The target is a glutaredoxin, one of a family of small redox proteins; the chain used here may be only one domain of it. Target sequence: MATSDRIRALVTDNEIVVFMKGVPAAPQCGFSAGVVKVLDAIGRPYVGVNVLDDPFLREGIKEYSDWPTLPQVYVRGEFIGGCDIVRDMYAAGELQALLAGQSA
The binder is a nanobody of 122 residues, numbered straight along the chain. Starting binder sequence: QVQLVESGGGLVQAGASLRLSCAASGSIDLSGINSMGWYRQAPGKQRELVAAIIVRNGTTNYADSVKGRFTISRDRAKNMVYLQMNSLKPEDTAVYYCNFDYDYGPGDAESWGQGTQVTVSS

The site on the target combines helical residues (Gly30, Phe31, Val51 to Asp53, Pro55, Phe56, Arg58, Glu59, Lys62, Glu63) with loop residues (Lys21, Gln28, Cys29, Asp54, Thr69, Leu70). It offers greasy surface at Phe31, Leu52, Pro55 and Phe56, set among basic Lys21, Arg58 and Lys62 and acidic Asp53 and Glu59. In the starting model, the binder's CDR2 covers Pro55 and Phe56, its Arg56 pairs with target Asp53, and its CDR3 lies across Phe31 and the basic residues.

Every structure and every effect on binding given here is computed, not measured. Whether any of these designs really binds is unknown. Each step mutates the binder and is compared with the current lead, the best design up to that point; a mutation is carried forward only if its design becomes the lead.

Problem: The first step applies D103T to the starting design, in the middle of CDR3. An acid becomes a small, neutral, polar residue. What happens?

Solution: The mutant ranks better and becomes the current lead. In the start, binder Asp103 rests against target Leu52; Thr103 sits against target Gln28 instead. A likely reason is that a charged side chain gains little beside a greasy leucine, while threonine suits a polar neighbor.

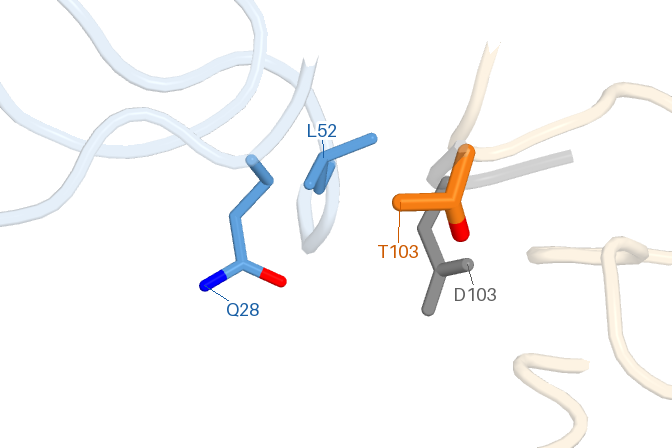
Close-up of D103T, with the old side chain in gray, the new one in orange, and target residues Gln28 and Leu52 in blue. Each close-up shows one of several predicted models, with close polar atoms joined by dashes; the text goes by what most predictions agree on, which may be fewer bonds.

Problem: Two CDR3 mutations come together, Y102F and D108K. One removes a hydroxyl, the other reverses a charge. Does the ranking move?

Solution: It hardly changes, so the lead stays as it was. Binder Asp108 pairs with target Arg58 and Lys62 but lies near the like-charged Glu59; Lys108 pairs with Glu59 instead. The backbone of residue 102 keeps its hydrogen bond to Arg58 and loses the one to Lys21. Perhaps one ionic pairing roughly stands in for the other, since the site carries both charges.

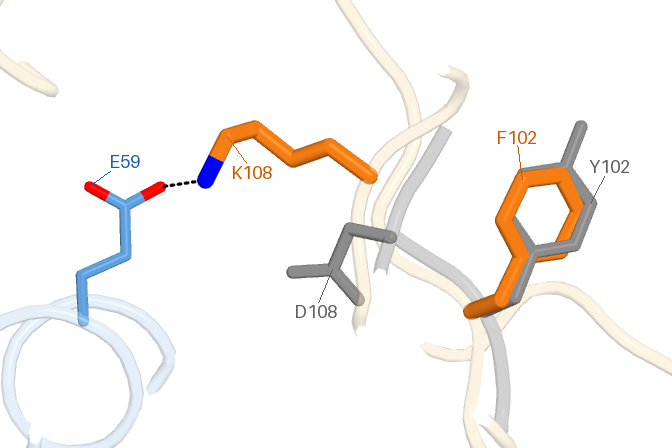
Close-up of D108K and Y102F, with the old binder laid onto the new pose and target residue Glu59 drawn.

Problem: T103D and P106Y are made together in CDR3. The first restores the starting residue, and the second puts a large aromatic ring in place of a proline. How does the pair fare?

Solution: Predicted affinity falls a long way, and the lead is kept. Binder Thr103 had touched target Gln28 and Pro106 had touched Phe31, but the model settles on no reliable placement for either new residue. The bulk of tyrosine may be hard to fit here, though the pair cannot show which mutation does the harm.

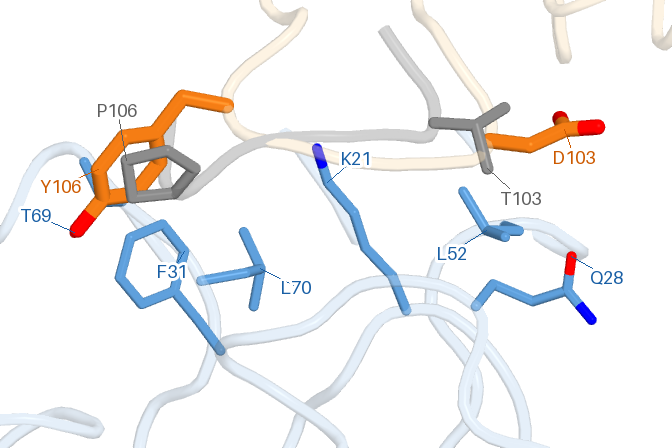
Close-up of P106Y and T103D, with target residues Lys21, Gln28, Phe31, Leu52, Thr69 and Leu70 drawn.

Problem: N61D, at the end of CDR2, is combined with P106L in CDR3. Is an added acid plus a greasier loop an improvement?

Solution: This design ranks worse and is set aside. Binder Asp61 still touches target Phe56 but now lies near Asp54, acid beside acid, which may cost something. Leu106 keeps the contact with Phe31 and adds backbone hydrogen bonds to Gly30 and Phe31. Those gains do not rescue the pair, and the two effects cannot be separated.

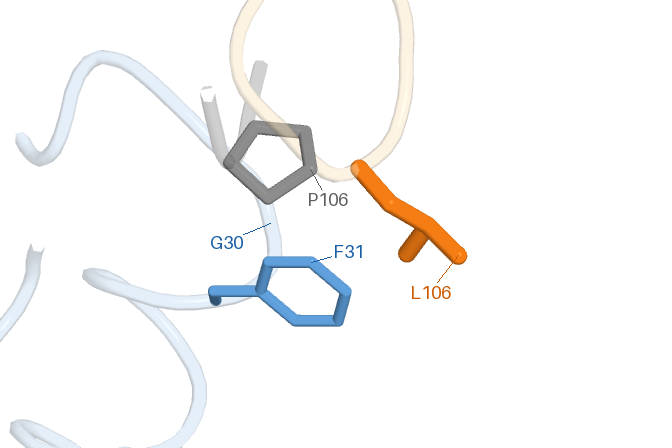
Close-up of P106L, with the old binder laid onto the new pose and target residues Gly30 and Phe31 drawn.

Problem: In CDR2, A52F and I54N are introduced together, so a small residue becomes large and a greasy one becomes polar. What is the effect?

Solution: A large drop in rank follows, and the lead is unchanged. Binder Ala52 had rested on target Pro55, and Ile54 on Asp53 and Pro55. Neither replacement is placed with confidence. Too much bulk at 52, too much polarity at 54, or both could explain it.

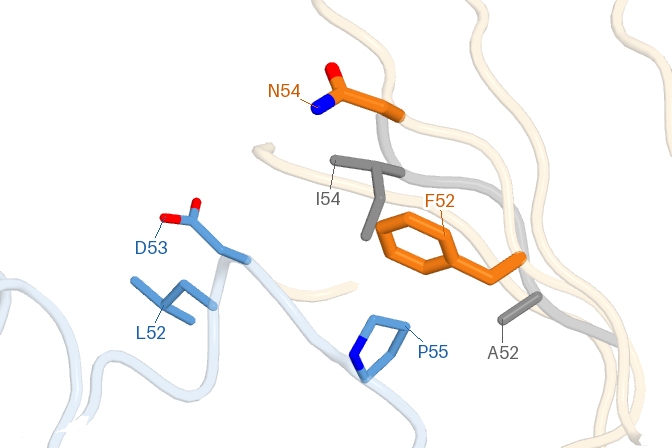
Close-up of I54N and A52F, with target residues Leu52, Asp53 and Pro55 drawn.

Problem: S35F in CDR1 is paired with P106N in CDR3. A small polar residue becomes a large aromatic one, and a proline becomes an amide. Does the design gain?

Solution: Yes, predicted affinity rises, and this is the new lead. Binder Ser35 made only marginal contact with target Pro55, whereas Phe35 covers Leu52, Pro55 and Arg58. Asn106 still touches Phe31, now reaches Gly30, and forms backbone hydrogen bonds to both. The extra greasy contact from Phe35 probably helps, but the credit belongs to the pair. The gain comes despite losses elsewhere, including the hydrogen bond from binder Asn34 to the backbone of Leu52.

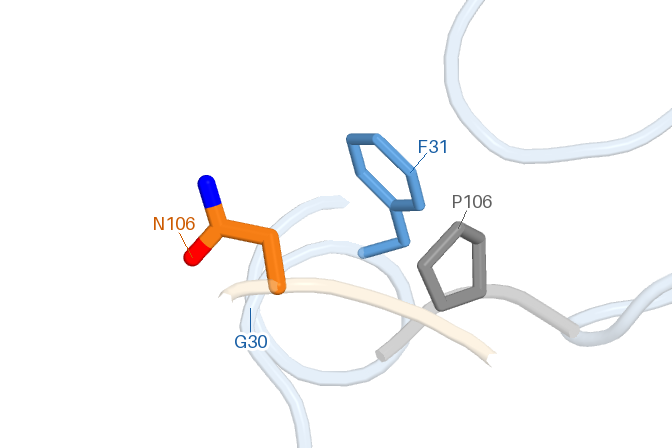
Close-up of P106N, with the old binder laid onto the new pose and target residues Gly30 and Phe31 drawn.

Problem: D108N is tried alone, late in CDR3. The side chain keeps nearly the same size but loses its charge. Does that matter?

Solution: It does: the mutant ranks worse, and the lead remains. Binder Asp108 pairs with target Lys21 and Arg58 and hydrogen-bonds to the backbone of Leu70. Asn108 retains only a contact with Lys21. Loss of charge pairing is the plausible cause, and it fits the earlier lysine, which found an acidic partner.

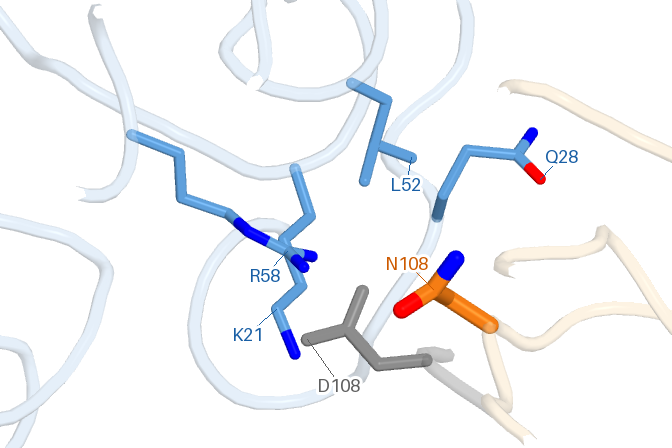
Close-up of D108N, with the old binder laid onto the new pose and target residues Lys21, Gln28, Leu52 and Arg58 drawn.

Problem: N106S, also alone, trims the CDR3 side chain while keeping it polar. Is the smaller residue as good?

Solution: Predicted affinity falls, so Asn106 stays in the lead. Binder Ser106 still touches target Gly30 and Phe31, but the backbone hydrogen bonds to both are gone. Their loss may account for the lower rank.

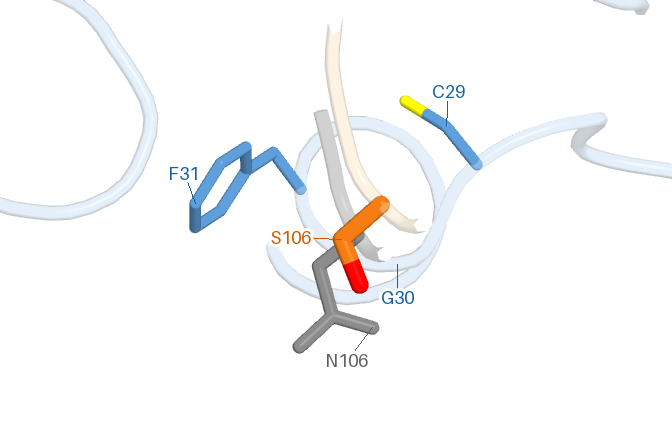
Close-up of N106S, with target residues Cys29, Gly30 and Phe31 drawn.

Problem: I54M in CDR2 joins G107Q in CDR3. One swaps greasy side chains; the other gives a glycine position a long polar side chain. What follows?

Solution: The design ranks far worse and is dropped. Binder Met54 touches target Pro55 just as Ile54 did, so that contact explains nothing. Gly107 had lain at the fringe of Lys21, Cys29 and Phe31, while Gln107 finds no lasting partner. The whole pose shifts, and Phe35 loses Leu52 and Arg58. Glutamine's added bulk is a possible cause, but the step does not isolate it.

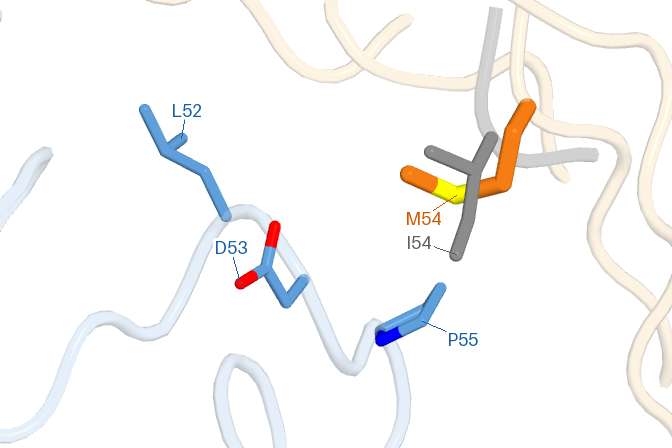
Close-up of I54M, with target residues Leu52, Asp53 and Pro55 drawn.

Problem: F35Y adds a single hydroxyl to the aromatic ring in CDR1. Is it a harmless change?

Solution: Not according to the model: the mutant ranks worse, and Phe35 is retained. Binder Tyr35 keeps target Pro55 and Arg58 and gains a hydrogen bond to Glu59, but loses Leu52. The pose also shifts, and Asn106 gives up Gly30. The polar group may suit this greasy spot less well than plain phenylalanine.

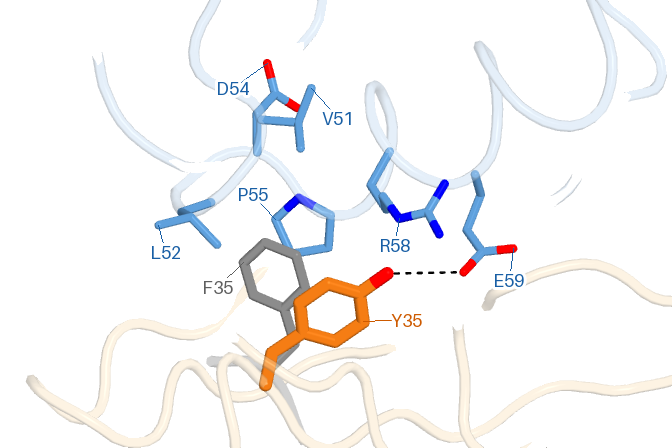
Close-up of F35Y, with target residues Val51, Leu52, Asp54, Pro55, Arg58 and Glu59 drawn.

Problem: G32R and N34D enter CDR1 together, bringing one positive and one negative charge. How does the ranking respond?

Solution: Predicted affinity rises strongly, and this design becomes the lead. Binder Gly32 had no lasting contact, while Arg32 hydrogen-bonds to target Gln28. Asp34 keeps Leu52 and adds a salt bridge with Lys21. Asp108 stops pairing with Lys21 but still touches it. The new polar and ionic contacts are a reasonable explanation, shared between the two mutations.

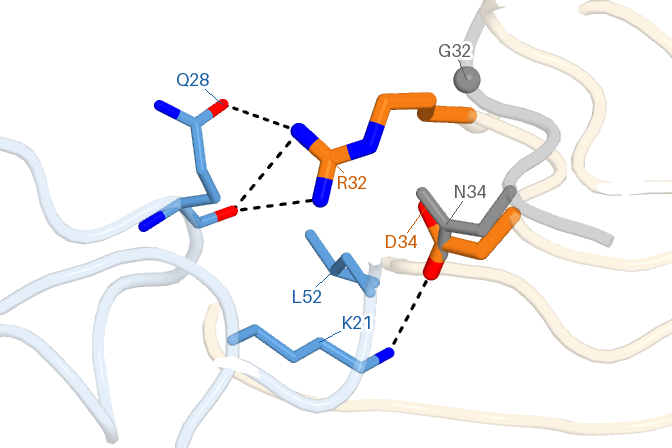
Close-up of N34D and G32R, with target residues Lys21, Gln28 and Leu52 drawn.

Problem: F35M in CDR1 is combined with N106Y in CDR3. A ring leaves one loop and another ring enters the other. Can they trade places?

Solution: The pair ranks far worse, and the lead holds. The contacts offer little explanation: both new binder residues touch the same target residues as before, and the backbone hydrogen bonds at 106 survive. Losing the flat aromatic ring at 35 could matter, but the step cannot separate that from the bulkier residue at 106.

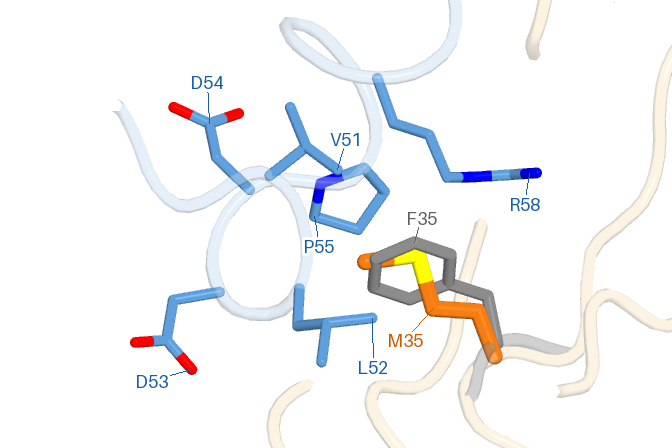
Close-up of F35M, with target residues Val51, Leu52, Asp53, Asp54, Pro55 and Arg58 drawn.

Problem: V55A and N57D are made together in CDR2. One shrinks a side chain and the other adds an acid. Do they register?

Solution: The rank is about the same, and the lead is not replaced. Neither binder position has a lasting target contact before or after, which probably explains the indifference. Arg56 does lose its hydrogen bond to the backbone of Leu52, without visible cost.

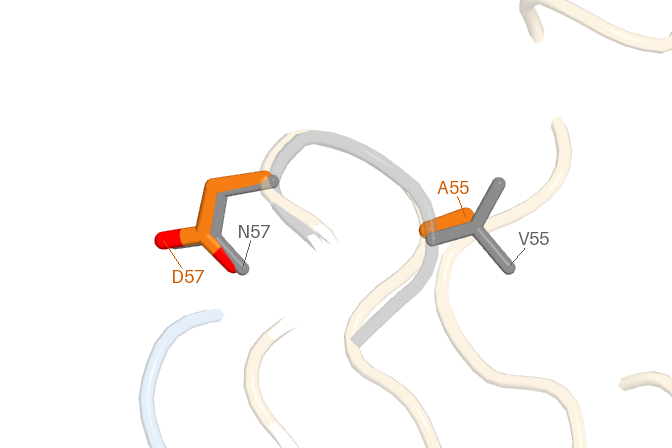
Close-up of V55A and N57D, with no target residue close enough to be drawn.

Problem: T103D returns, this time alone and on the current lead. Does an acid in mid-CDR3 now find a use?

Solution: Predicted affinity falls sharply, and Thr103 stays. Binder Asp103 trades threonine's hydrogen bond to target Lys21 for a salt bridge with the same residue. Meanwhile Asn106 loses its contact with Gly30 and its backbone hydrogen bonds to Gly30 and Phe31. The new charge pair seemingly does not repay that loss.

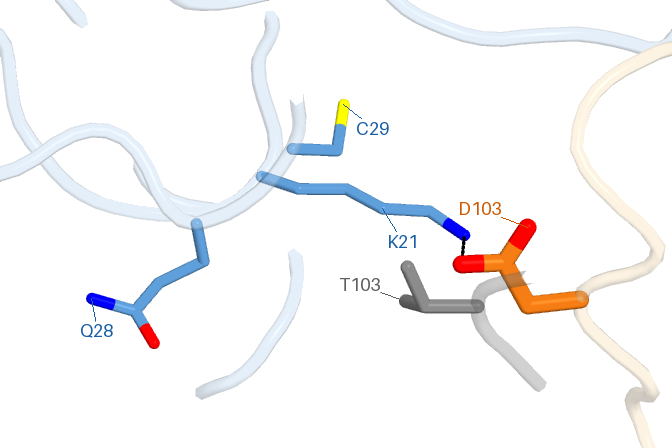
Close-up of T103D, with target residues Lys21, Gln28 and Cys29 drawn.

Problem: L30D in CDR1 accompanies V55A in CDR2. A greasy residue becomes an acid, and a side chain is trimmed. What changes?

Solution: Almost nothing: predicted affinity is level, and the lead stands. Both binder positions lack lasting target contact with either residue, so their chemistry probably has little to act on.

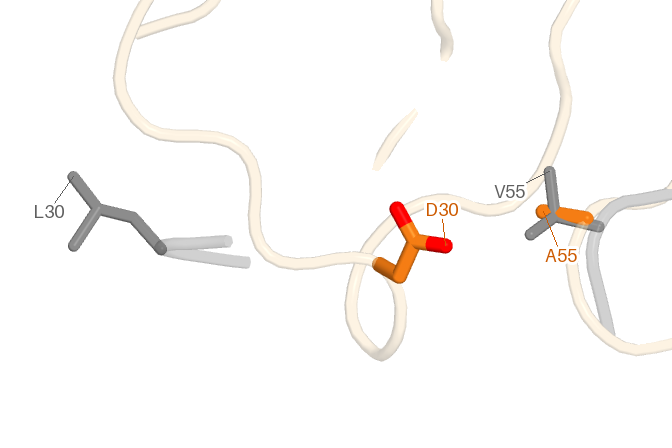
Close-up of L30D and V55A, with the old binder laid onto the new pose and no target residue close enough to be drawn.

Problem: R56N in CDR2 is joined by E110K near the end of CDR3. One removes a positive charge and the other reverses a negative one. How costly is this?

Solution: Very costly: the design ranks far worse and is rejected. Binder Arg56 had paired with target Asp53 and hydrogen-bonded to the backbone of Leu52; Asn56 holds neither. Lys110 swaps Glu110's pairing with Lys62 for one with Glu59, leaving it near the like-charged Lys62. The pose shifts too. Lost charge pairing is a fair suspicion, with the blame unassigned.

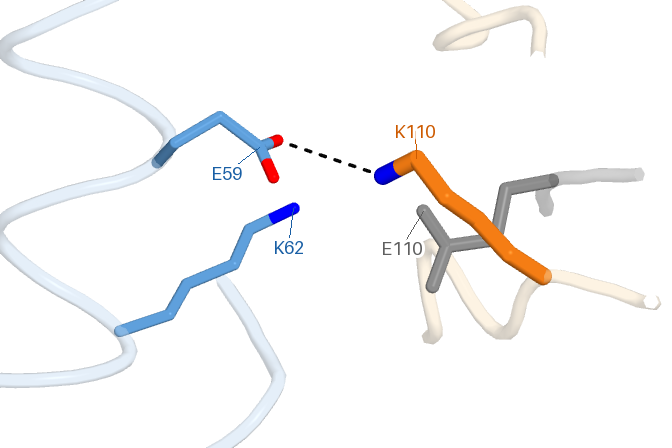
Close-up of E110K, with the old binder laid onto the new pose and target residues Glu59 and Lys62 drawn.

Problem: R32T in CDR1 is combined with E110D in CDR3. Both side chains get shorter, and only the second keeps its charge. Is there enough reach left?

Solution: The pair ranks far worse, and the lead is unchanged. Binder Thr32 loses target Gln28, and Asp110 loses Lys62. Shorter side chains may simply not reach, but the two losses come together.

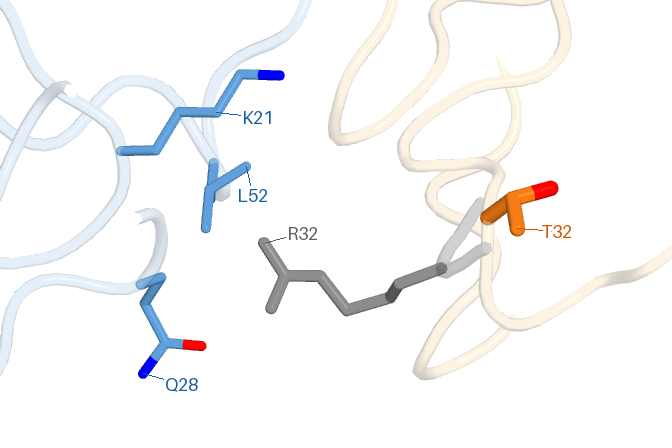
Close-up of R32T, with target residues Lys21, Gln28 and Leu52 drawn.

The best design overall is the one made by G32R and N34D, which also carries D103T, S35F and P106N. It ranks far better than the start, and its interface is predicted with confidence. Final binder sequence: QVQLVESGGGLVQAGASLRLSCAASGSIDLSRIDFMGWYRQAPGKQRELVAAIIVRNGTTNYADSVKGRFTISRDRAKNMVYLQMNSLKPEDTAVYYCNFDYTYGNGDAESWGQGTQVTVSS

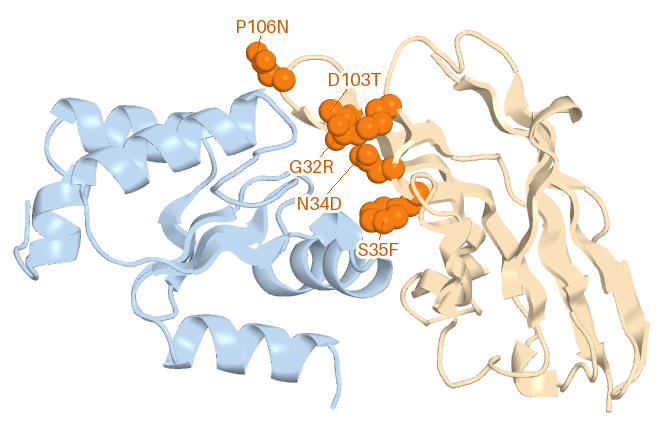
The whole final complex, with the target in pale blue, the binder in pale orange, and side chains that differ from the start as orange spheres.

What does this target want from a binder? The predictions favor a greasy center framed by matched charges. At 35, phenylalanine over Leu52, Pro55 and Arg58 beats tyrosine in a direct test; serine and methionine were compared only alongside other mutations. Small Ala52 and greasy Ile54 suit Pro55, though their replacements were never tested singly.

Around that center, charge should meet its opposite. Asp108 facing Lys21 and Arg58 beats neutral asparagine directly, while lysine there held level on an earlier lead, alongside Y102F. Arg56 toward Asp53, Glu110 toward Lys62, and the pair Arg32 and Asp34 toward Gln28 and Lys21 all look valuable, but the evidence comes from combined mutations.

In mid-CDR3, Thr103 beats aspartate in both direct comparisons, even when the acid pairs with Lys21. Asn106, with backbone hydrogen bonds to Gly30 and Phe31, beats serine directly. Leucine and tyrosine fared poorly there in combinations despite forming those same bonds, so the bonds alone are not enough.

The predictions advise against an acid at 103, the loss of charge at 108, and, more tentatively, bulk at 52, 106 or 107. Positions 30, 55 and 57 touch nothing lasting and tolerated the changes tried, so they offer freedom but little predicted gain.